Designing a minibinder for a Bifidobacterium adolescentis XRE regulator

Target, an XRE family transcriptional regulator from Bifidobacterium adolescentis: MTYGNINDMASARIRAVMAAQNIPVAKVAEVWHQSVDMASRRINGTVELKLSEIDAFASNTGYKPIDFLADRFEIKMPALADVA

Starting minibinder: SELRVSEEDFRYISRLRRRAARNPSLRDALLALLLMSLALPEGQEILRRLVEAARSGDAERFIRRELRRFRREHPELFRRIMRRVEERKAAAQ

Computed backbone of the complex, before any changes:
Amino acid sequence: MTYGNINDMASARIRAVMAAQNIPVAKVAEVWHQSVDMASRRINGTVELKLSEIDAFASNTGYKPIDFLADRFEIKMPALADVA
Amino acid sequence: SELRVSEEDFRYISRLRRRAARNPSLRDALLALLLMSLALPEGQEILRRLVEAARSGDAERFIRRELRRFRREHPELFRRIMRRVEERKAAAQ
């Protein structure tokens, strides 16, 4: 897995966790106290993530903030197929 | 309990999930496989083998073979899992 910078790495990991836990952009926007449009831009990597945004996302998804910046990352798949 | 997969391997699972979304029979089979894997101590190894099958384009054959094995080896659990799959199918309609 190759990333252009640490922000691209973190945003890609956030997107993977969202897919694995079936978290819609609207829920992330709620967590970040942002509009859906603002959250979407950070999720897709258009706007850089703040450390506080990584921290809040991690806290809501069962990860440590450092996991999103570490050399290795594992995606936890509780019951992905159960989500319609 | 939870299953875990690397970032790279998750890409294959995600592609499989997108394909399954367009194929209800495959979707139900994949759901059943994942539920069985969550319920069994060997579930992490089953997931690893699924990823390998997905990488080689053999995921559907692997899933159906594993479901036949589950029905043979864990008939009570398999029946409960399949009932749950049917309930989700009915609820989606």

All structures and effects described here come from computer modelling, and none is measured.

Round 1. What does Glu7→Asp do in the binder's first helix? Prediction: It is expected to reduce affinity sharply. Glu7 packs against the target's Arg13 and Phe73 and forms a salt bridge with Arg13. With Asp, the model cannot place the binder reliably. The charge is unchanged, so the shorter side chain may lack the necessary reach.

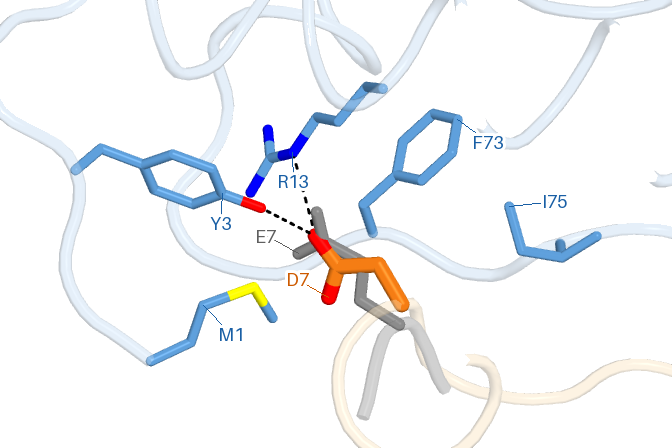
Glu7→Asp near the target's Tyr3, Arg13 and Phe73, with the old side chain gray, the new one orange and target residues blue. In every panel, a dashed line is a polar contact in that particular model; the text counts only contacts that most of the models share.

Round 2. How does the binder fare with Phe10→Ile, Leu31→Tyr and Leu38→Tyr together? Prediction: The set is expected to reduce affinity greatly, leaving no dependable docked structure. Phe10 normally covers a hydrophobic patch formed by the target's Ala16, Ala19, Ala20, Ile75 and Met77. Leu38 rests on target Ala79, and Leu31 has no lasting contact. Ile may cover the patch poorly, but the swaps cannot be judged separately.

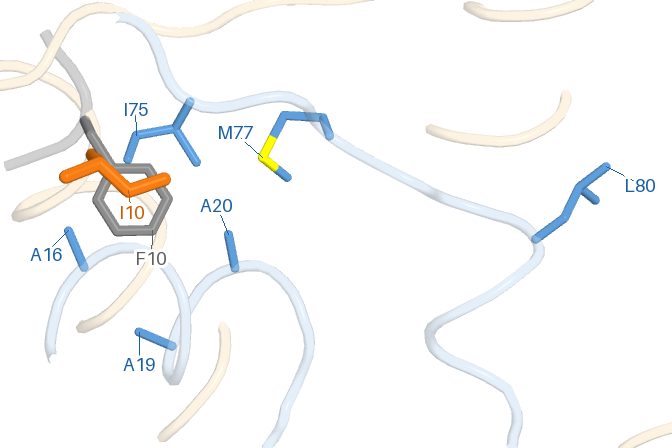
Phe10→Ile beside the target's Ala16, Ala19, Ala20, Ile75 and Met77.

Round 3. What follows from Val5→Trp in the binder's short strand? Prediction: Expect greatly reduced affinity. Val5 lies against the target's Ile75, and their backbones hydrogen-bond as paired strands do. The Trp variant has no convincing bound arrangement, perhaps because its bulky ring keeps the strands apart.

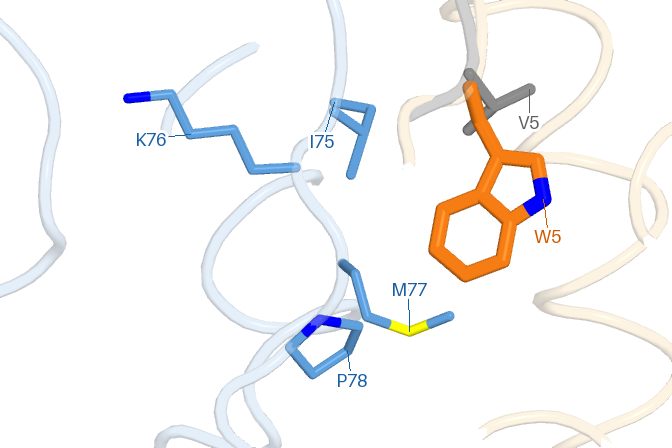
Val5→Trp with target residues Ile75 to Pro78.

Round 4. What about combining Glu7→Asn, Phe10→Tyr and Arg84→Leu? Prediction: These swaps are expected to reduce affinity steeply, and the binder's placement becomes uncertain. Asn removes the charge that pairs with target Arg13, while Tyr brings a hydroxyl to the hydrophobic patch. Either could be costly. Arg84, in the binder's fifth helix, has no persistent contact to lose.

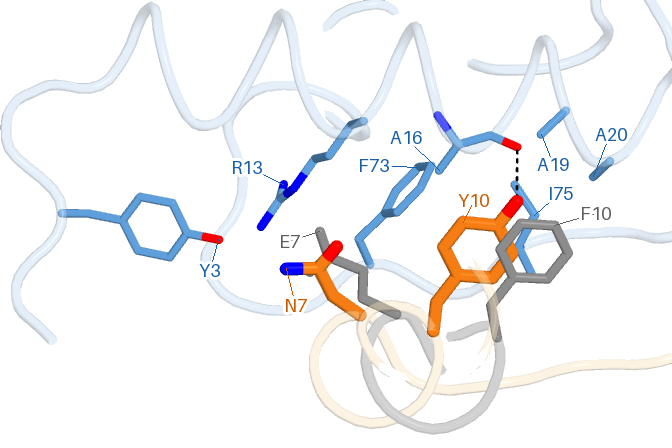
Phe10→Tyr and Glu7→Asn near the target's Arg13, Ala16, Phe73 and Ile75.

Round 5. How does Arg17→Trp, farther along the binder's first helix, compare? Prediction: A large reduction in affinity is expected. Arg17 hydrogen-bonds to the backbone of target Ala19, whereas the Trp variant yields no trustworthy complex. A rigid ring probably cannot stand in for this long, flexible hydrogen-bond donor.

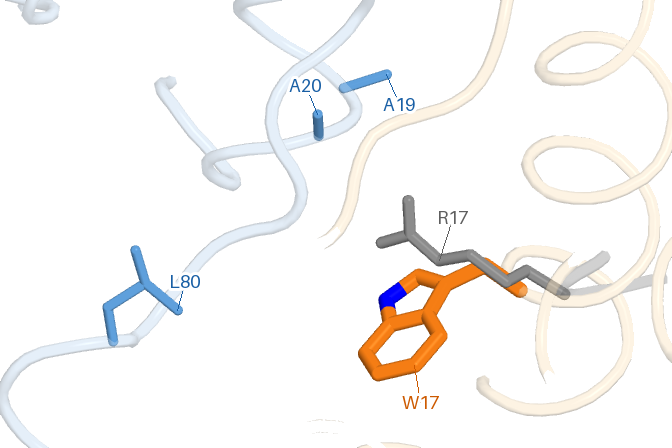
Arg17→Trp beside the target's Ala19, Ala20 and Leu80.

Round 6. What happens with Ser6→Pro in the binder's strand? Prediction: The swap is expected to enhance affinity. Ser6 only grazes the target's Phe73 and Ile75, and Pro6 is similarly peripheral, near Phe73 and Glu74. However, binder Glu7 gains a backbone-to-backbone hydrogen bond with Phe73, and Arg17 bonds to the backbone of target Ala20. Proline may stiffen the chain in a shape that suits strand pairing. This design becomes the running best.

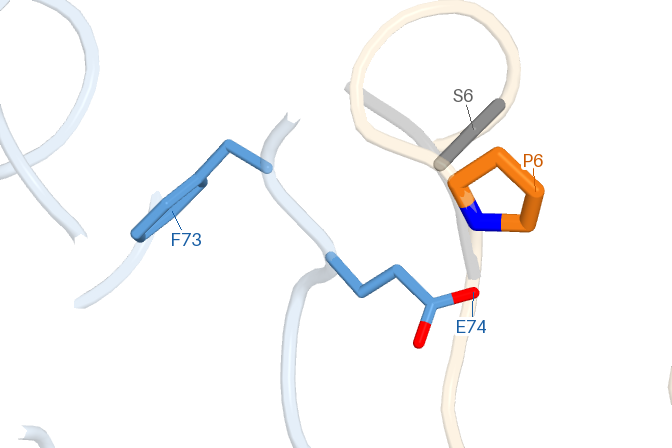
Ser6→Pro next to the target's Phe73 and Glu74.

Round 7. Does Ala21→Ser in the binder's first helix matter? Prediction: Affinity is expected to stay about the same. Ala21 merely brushes the target's Ala84, and Ser makes no regular contact, so little seems to be at stake. The running best keeps Ala21.

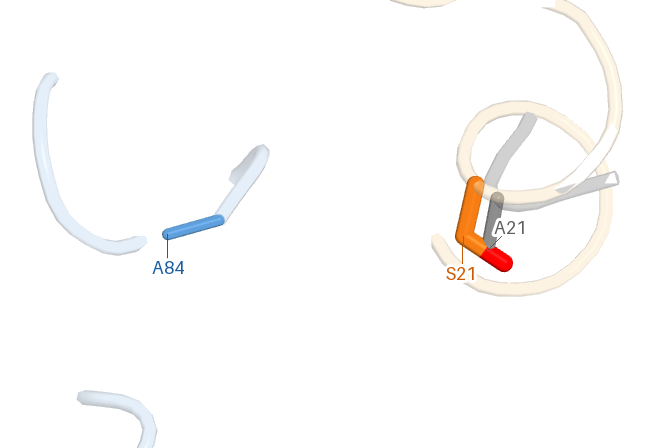
Ala21→Ser near the target's Ala84.

Round 8. What is the effect of Glu7→Leu? Prediction: This swap is expected to reduce affinity. In the running best, Glu7 touches the target's Met1 and Phe73, hydrogen-bonds to Tyr3 and pairs with Arg13. Leu keeps the backbone bond to Phe73 and nestles against Phe73 and Ile75, while binder Leu34 picks up target Leu80. The new packing apparently cannot repay the lost polar interactions.

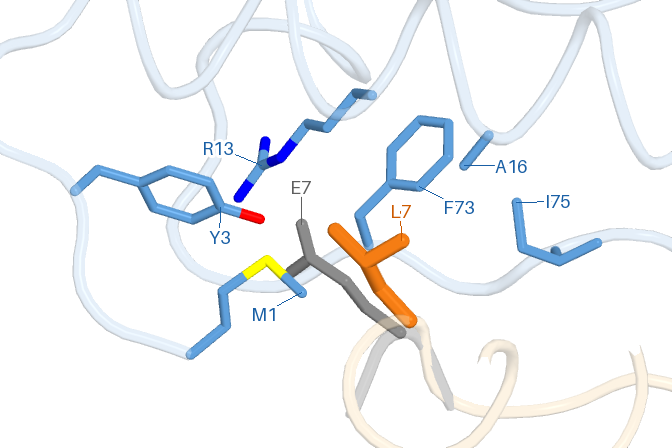
Glu7→Leu among the target's Met1, Tyr3, Arg13, Phe73 and Ile75.

Round 9. Where does Leu38→His, in the binder's second helix, lead? Prediction: Enhanced affinity is expected. Leu38 simply leans on target Ala79. His packs against both Pro78 and Ala79 and hydrogen-bonds to the backbone of Met77 and Ala79, so its polar ring seems well suited to this loop's exposed backbone. Elsewhere, binder Arg4 gains contact with target Lys76, and Arg17 gives up its bond to Ala20. His38 joins Pro6 in the running best.

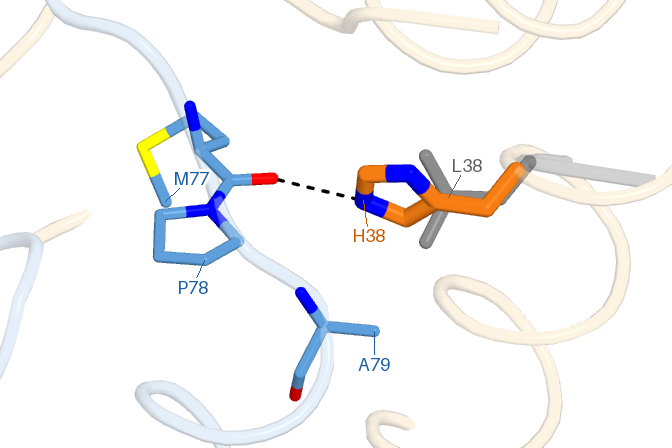
Leu38→His against the target's Met77, Pro78 and Ala79.

Round 10. How do Glu7→Leu, Phe10→Leu and Arg84→Gln perform together? Prediction: They are expected to reduce affinity drastically, and no reliable binding mode emerges. The swaps remove the charge facing target Arg13 and the ring covering the hydrophobic patch, while Arg84 still has no stable contact. Leu7 alone cost less in round 8, which suggests that the other swaps, most plausibly Leu10, add to the loss.

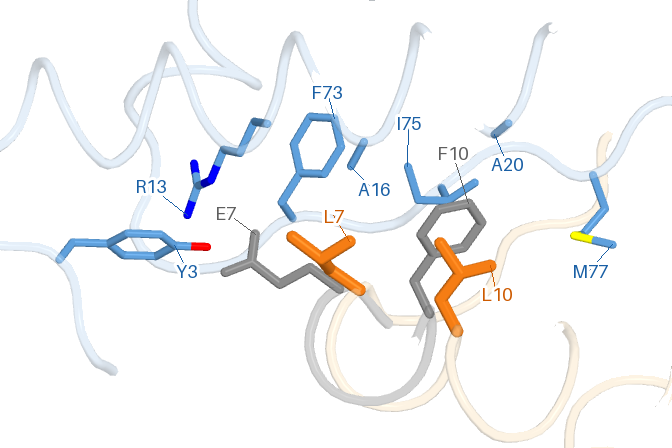
Glu7→Leu and Phe10→Leu with the target's Tyr3, Arg13, Ala16, Phe73 and Ile75.

Round 11. And Glu7→Gln? Prediction: Affinity is expected to be reduced. Gln matches Glu in length and preserves the contacts with target Met1, Tyr3 and Phe73, but the salt bridge to Arg13 becomes an ordinary hydrogen bond. Taken with Asp and Leu, this suggests that the position needs both reach and negative charge.

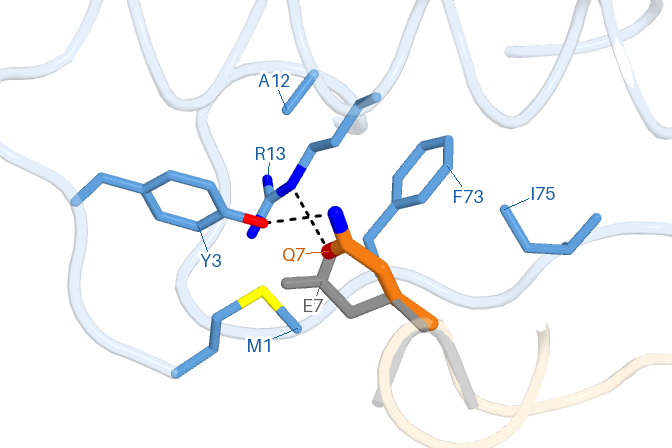
Glu7→Gln near the target's Met1, Tyr3, Arg13 and Phe73.

Round 12. What does Arg17→Pro bring? Prediction: It is expected to reduce affinity severely. The hydrogen bond to target Ala19 disappears with nothing in its place, and binder Glu2 loses a salt bridge with target Lys76. Proline may also distort the helix. Like Trp, it lacks the flexible donor that Arg offers.

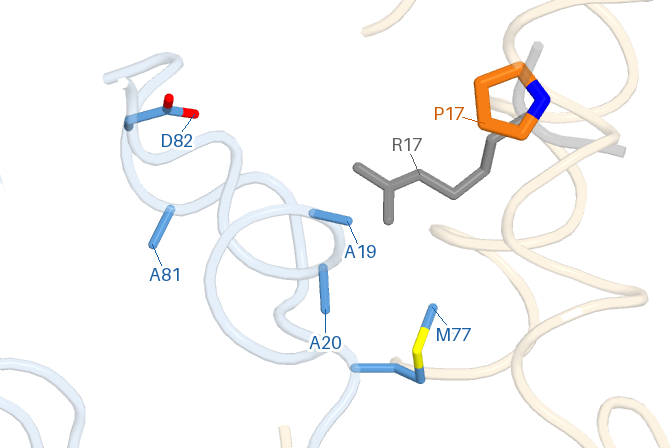
Arg17→Pro with the target's Ala19, Ala20 and Met77.

Round 13. What comes of Ser14→Leu, Leu30→Tyr and Arg88→His, in the binder's first, second and fifth helices? Prediction: Together they are expected to enhance affinity. Positions 14 and 30 previously had no consistent contact. Now Leu14 skims target Ala19, and Tyr30 skims Met77 and Val83. Position 88 stays marginal, near target Leu80 and with Asp82 in place of Val83. Binder Leu35 newly packs against Leu80. These light contacts do not reveal which swap helps, and all three enter the running best.

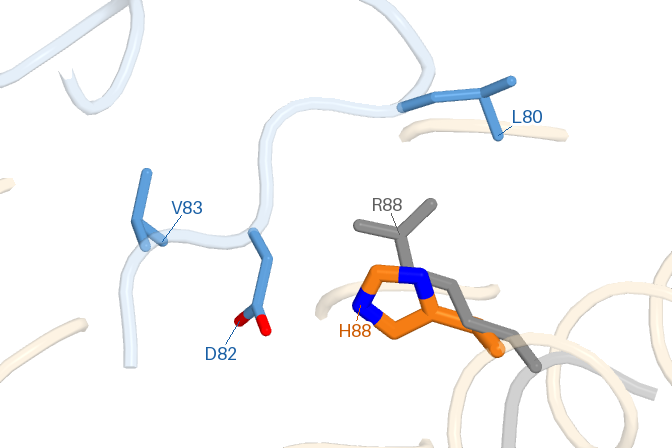
Arg88→His near the target's Leu80, Asp82 and Val83.

Round 14. What if His38→Leu restores the original residue? Prediction: The reversal is expected to reduce affinity. Leu retains contact with target Ala79 but loses Pro78 and the hydrogen bonds to the loop's backbone. Binder Leu35 also parts from target Leu80. This supports the reading of round 9, and His38 stays.

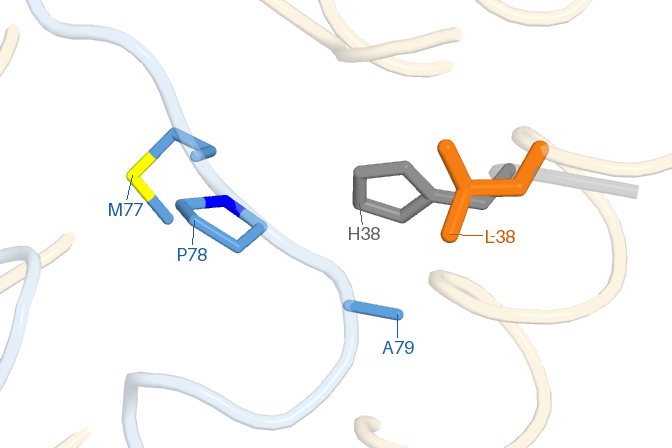
His38→Leu beside the target's Met77, Pro78 and Ala79.

Round 15. How does Phe10→Glu turn out? Prediction: Expect it to reduce affinity heavily. Glu still reaches the target's Ala16 and Ile75 but loses Ala19, Ala20 and Met77. Putting a charge against a partly uncovered nonpolar surface is probably costly, and a salt bridge gained between binder Arg4 and target Glu74 does not compensate.

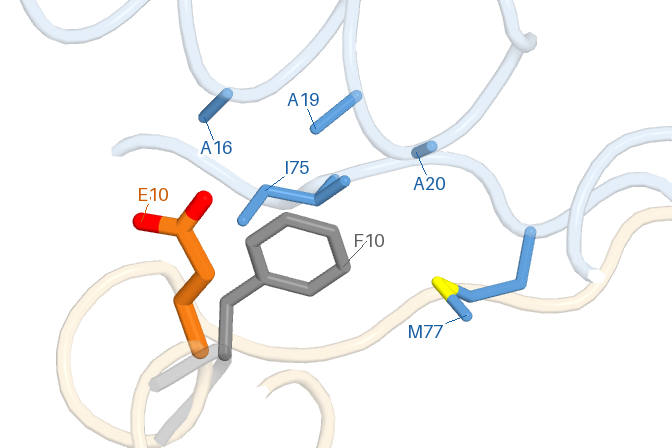
Phe10→Glu facing the target's Ala16, Ala19, Ala20, Ile75 and Met77.

Round 16. What results from Phe10→Leu, Leu35→Trp and Arg84→Met? Prediction: The combination is expected to reduce affinity by a wide margin. Leu10 holds target Ala16, Ala20 and Ile75 but misses Ala19 and Met77. Trp35 keeps Leu80 and trades packing on Ala79 for a hydrogen bond to its backbone. Met84 loses the contact that Arg84 now makes with Leu80. Binder Leu14 settles against Ala19 and Arg17 bonds to Ala20, but His38 loses Pro78 and its hydrogen bonds, possibly crowded by Trp35. No single swap can be blamed.

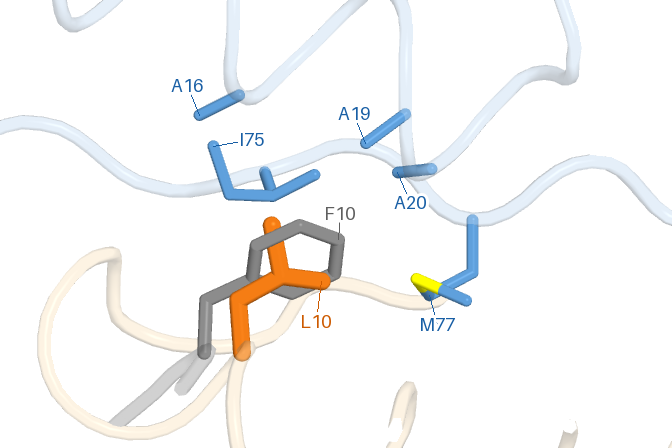
Phe10→Leu over the target's Ala16, Ala19, Ala20, Ile75 and Met77.

The overall best comes from round 13 and carries Ser6→Pro, Ser14→Leu, Leu30→Tyr, Leu38→His and Arg88→His. Its interface is modelled with confidence, and its predicted affinity is far above that of the starting design.

Final sequence: SELRVPEEDFRYILRLRRRAARNPSLRDAYLALLLMSHALPEGQEILRRLVEAARSGDAERFIRRELRRFRREHPELFRRIMRRVEEHKAAAQ

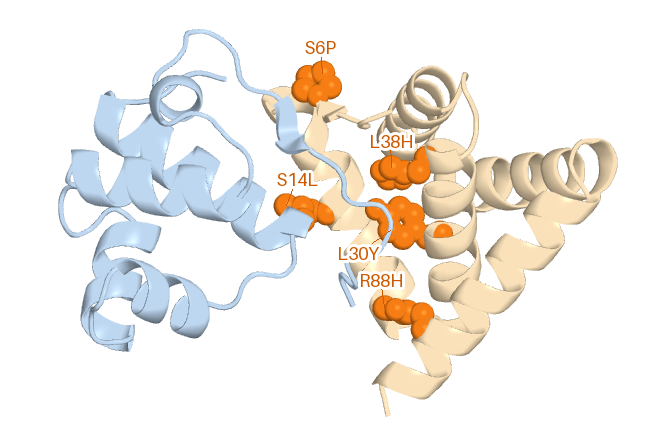
The final complex, with the target pale blue, the binder pale orange and side chains that differ from the start as orange spheres.

For this target, the predictions favor a binder whose backbone pairs with the target's Phe73, Ile75 and Met77 through residues 7, 5 and 3, with compact Val at 5 and rigid Pro at 6. They favor a long, acidic Glu7 for target Arg13 and Tyr3, and an aromatic Phe10 spanning Ala16, Ala19, Ala20, Ile75 and Met77. Flexible Arg17 suits the backbone of target Ala19, and polar His38 suits the loop from Met77 to Ala79, with hydrophobic Leu35 beside Ala79 and Leu80. Leu14, Tyr30 and His88 are favored only as a group.

The predictions argue against shortening or neutralizing Glu7, Trp at 5, Trp or Pro at 17, and a return to Leu at 38. Every design that replaces Phe10 also has much lower predicted affinity, although only Glu is tried there alone.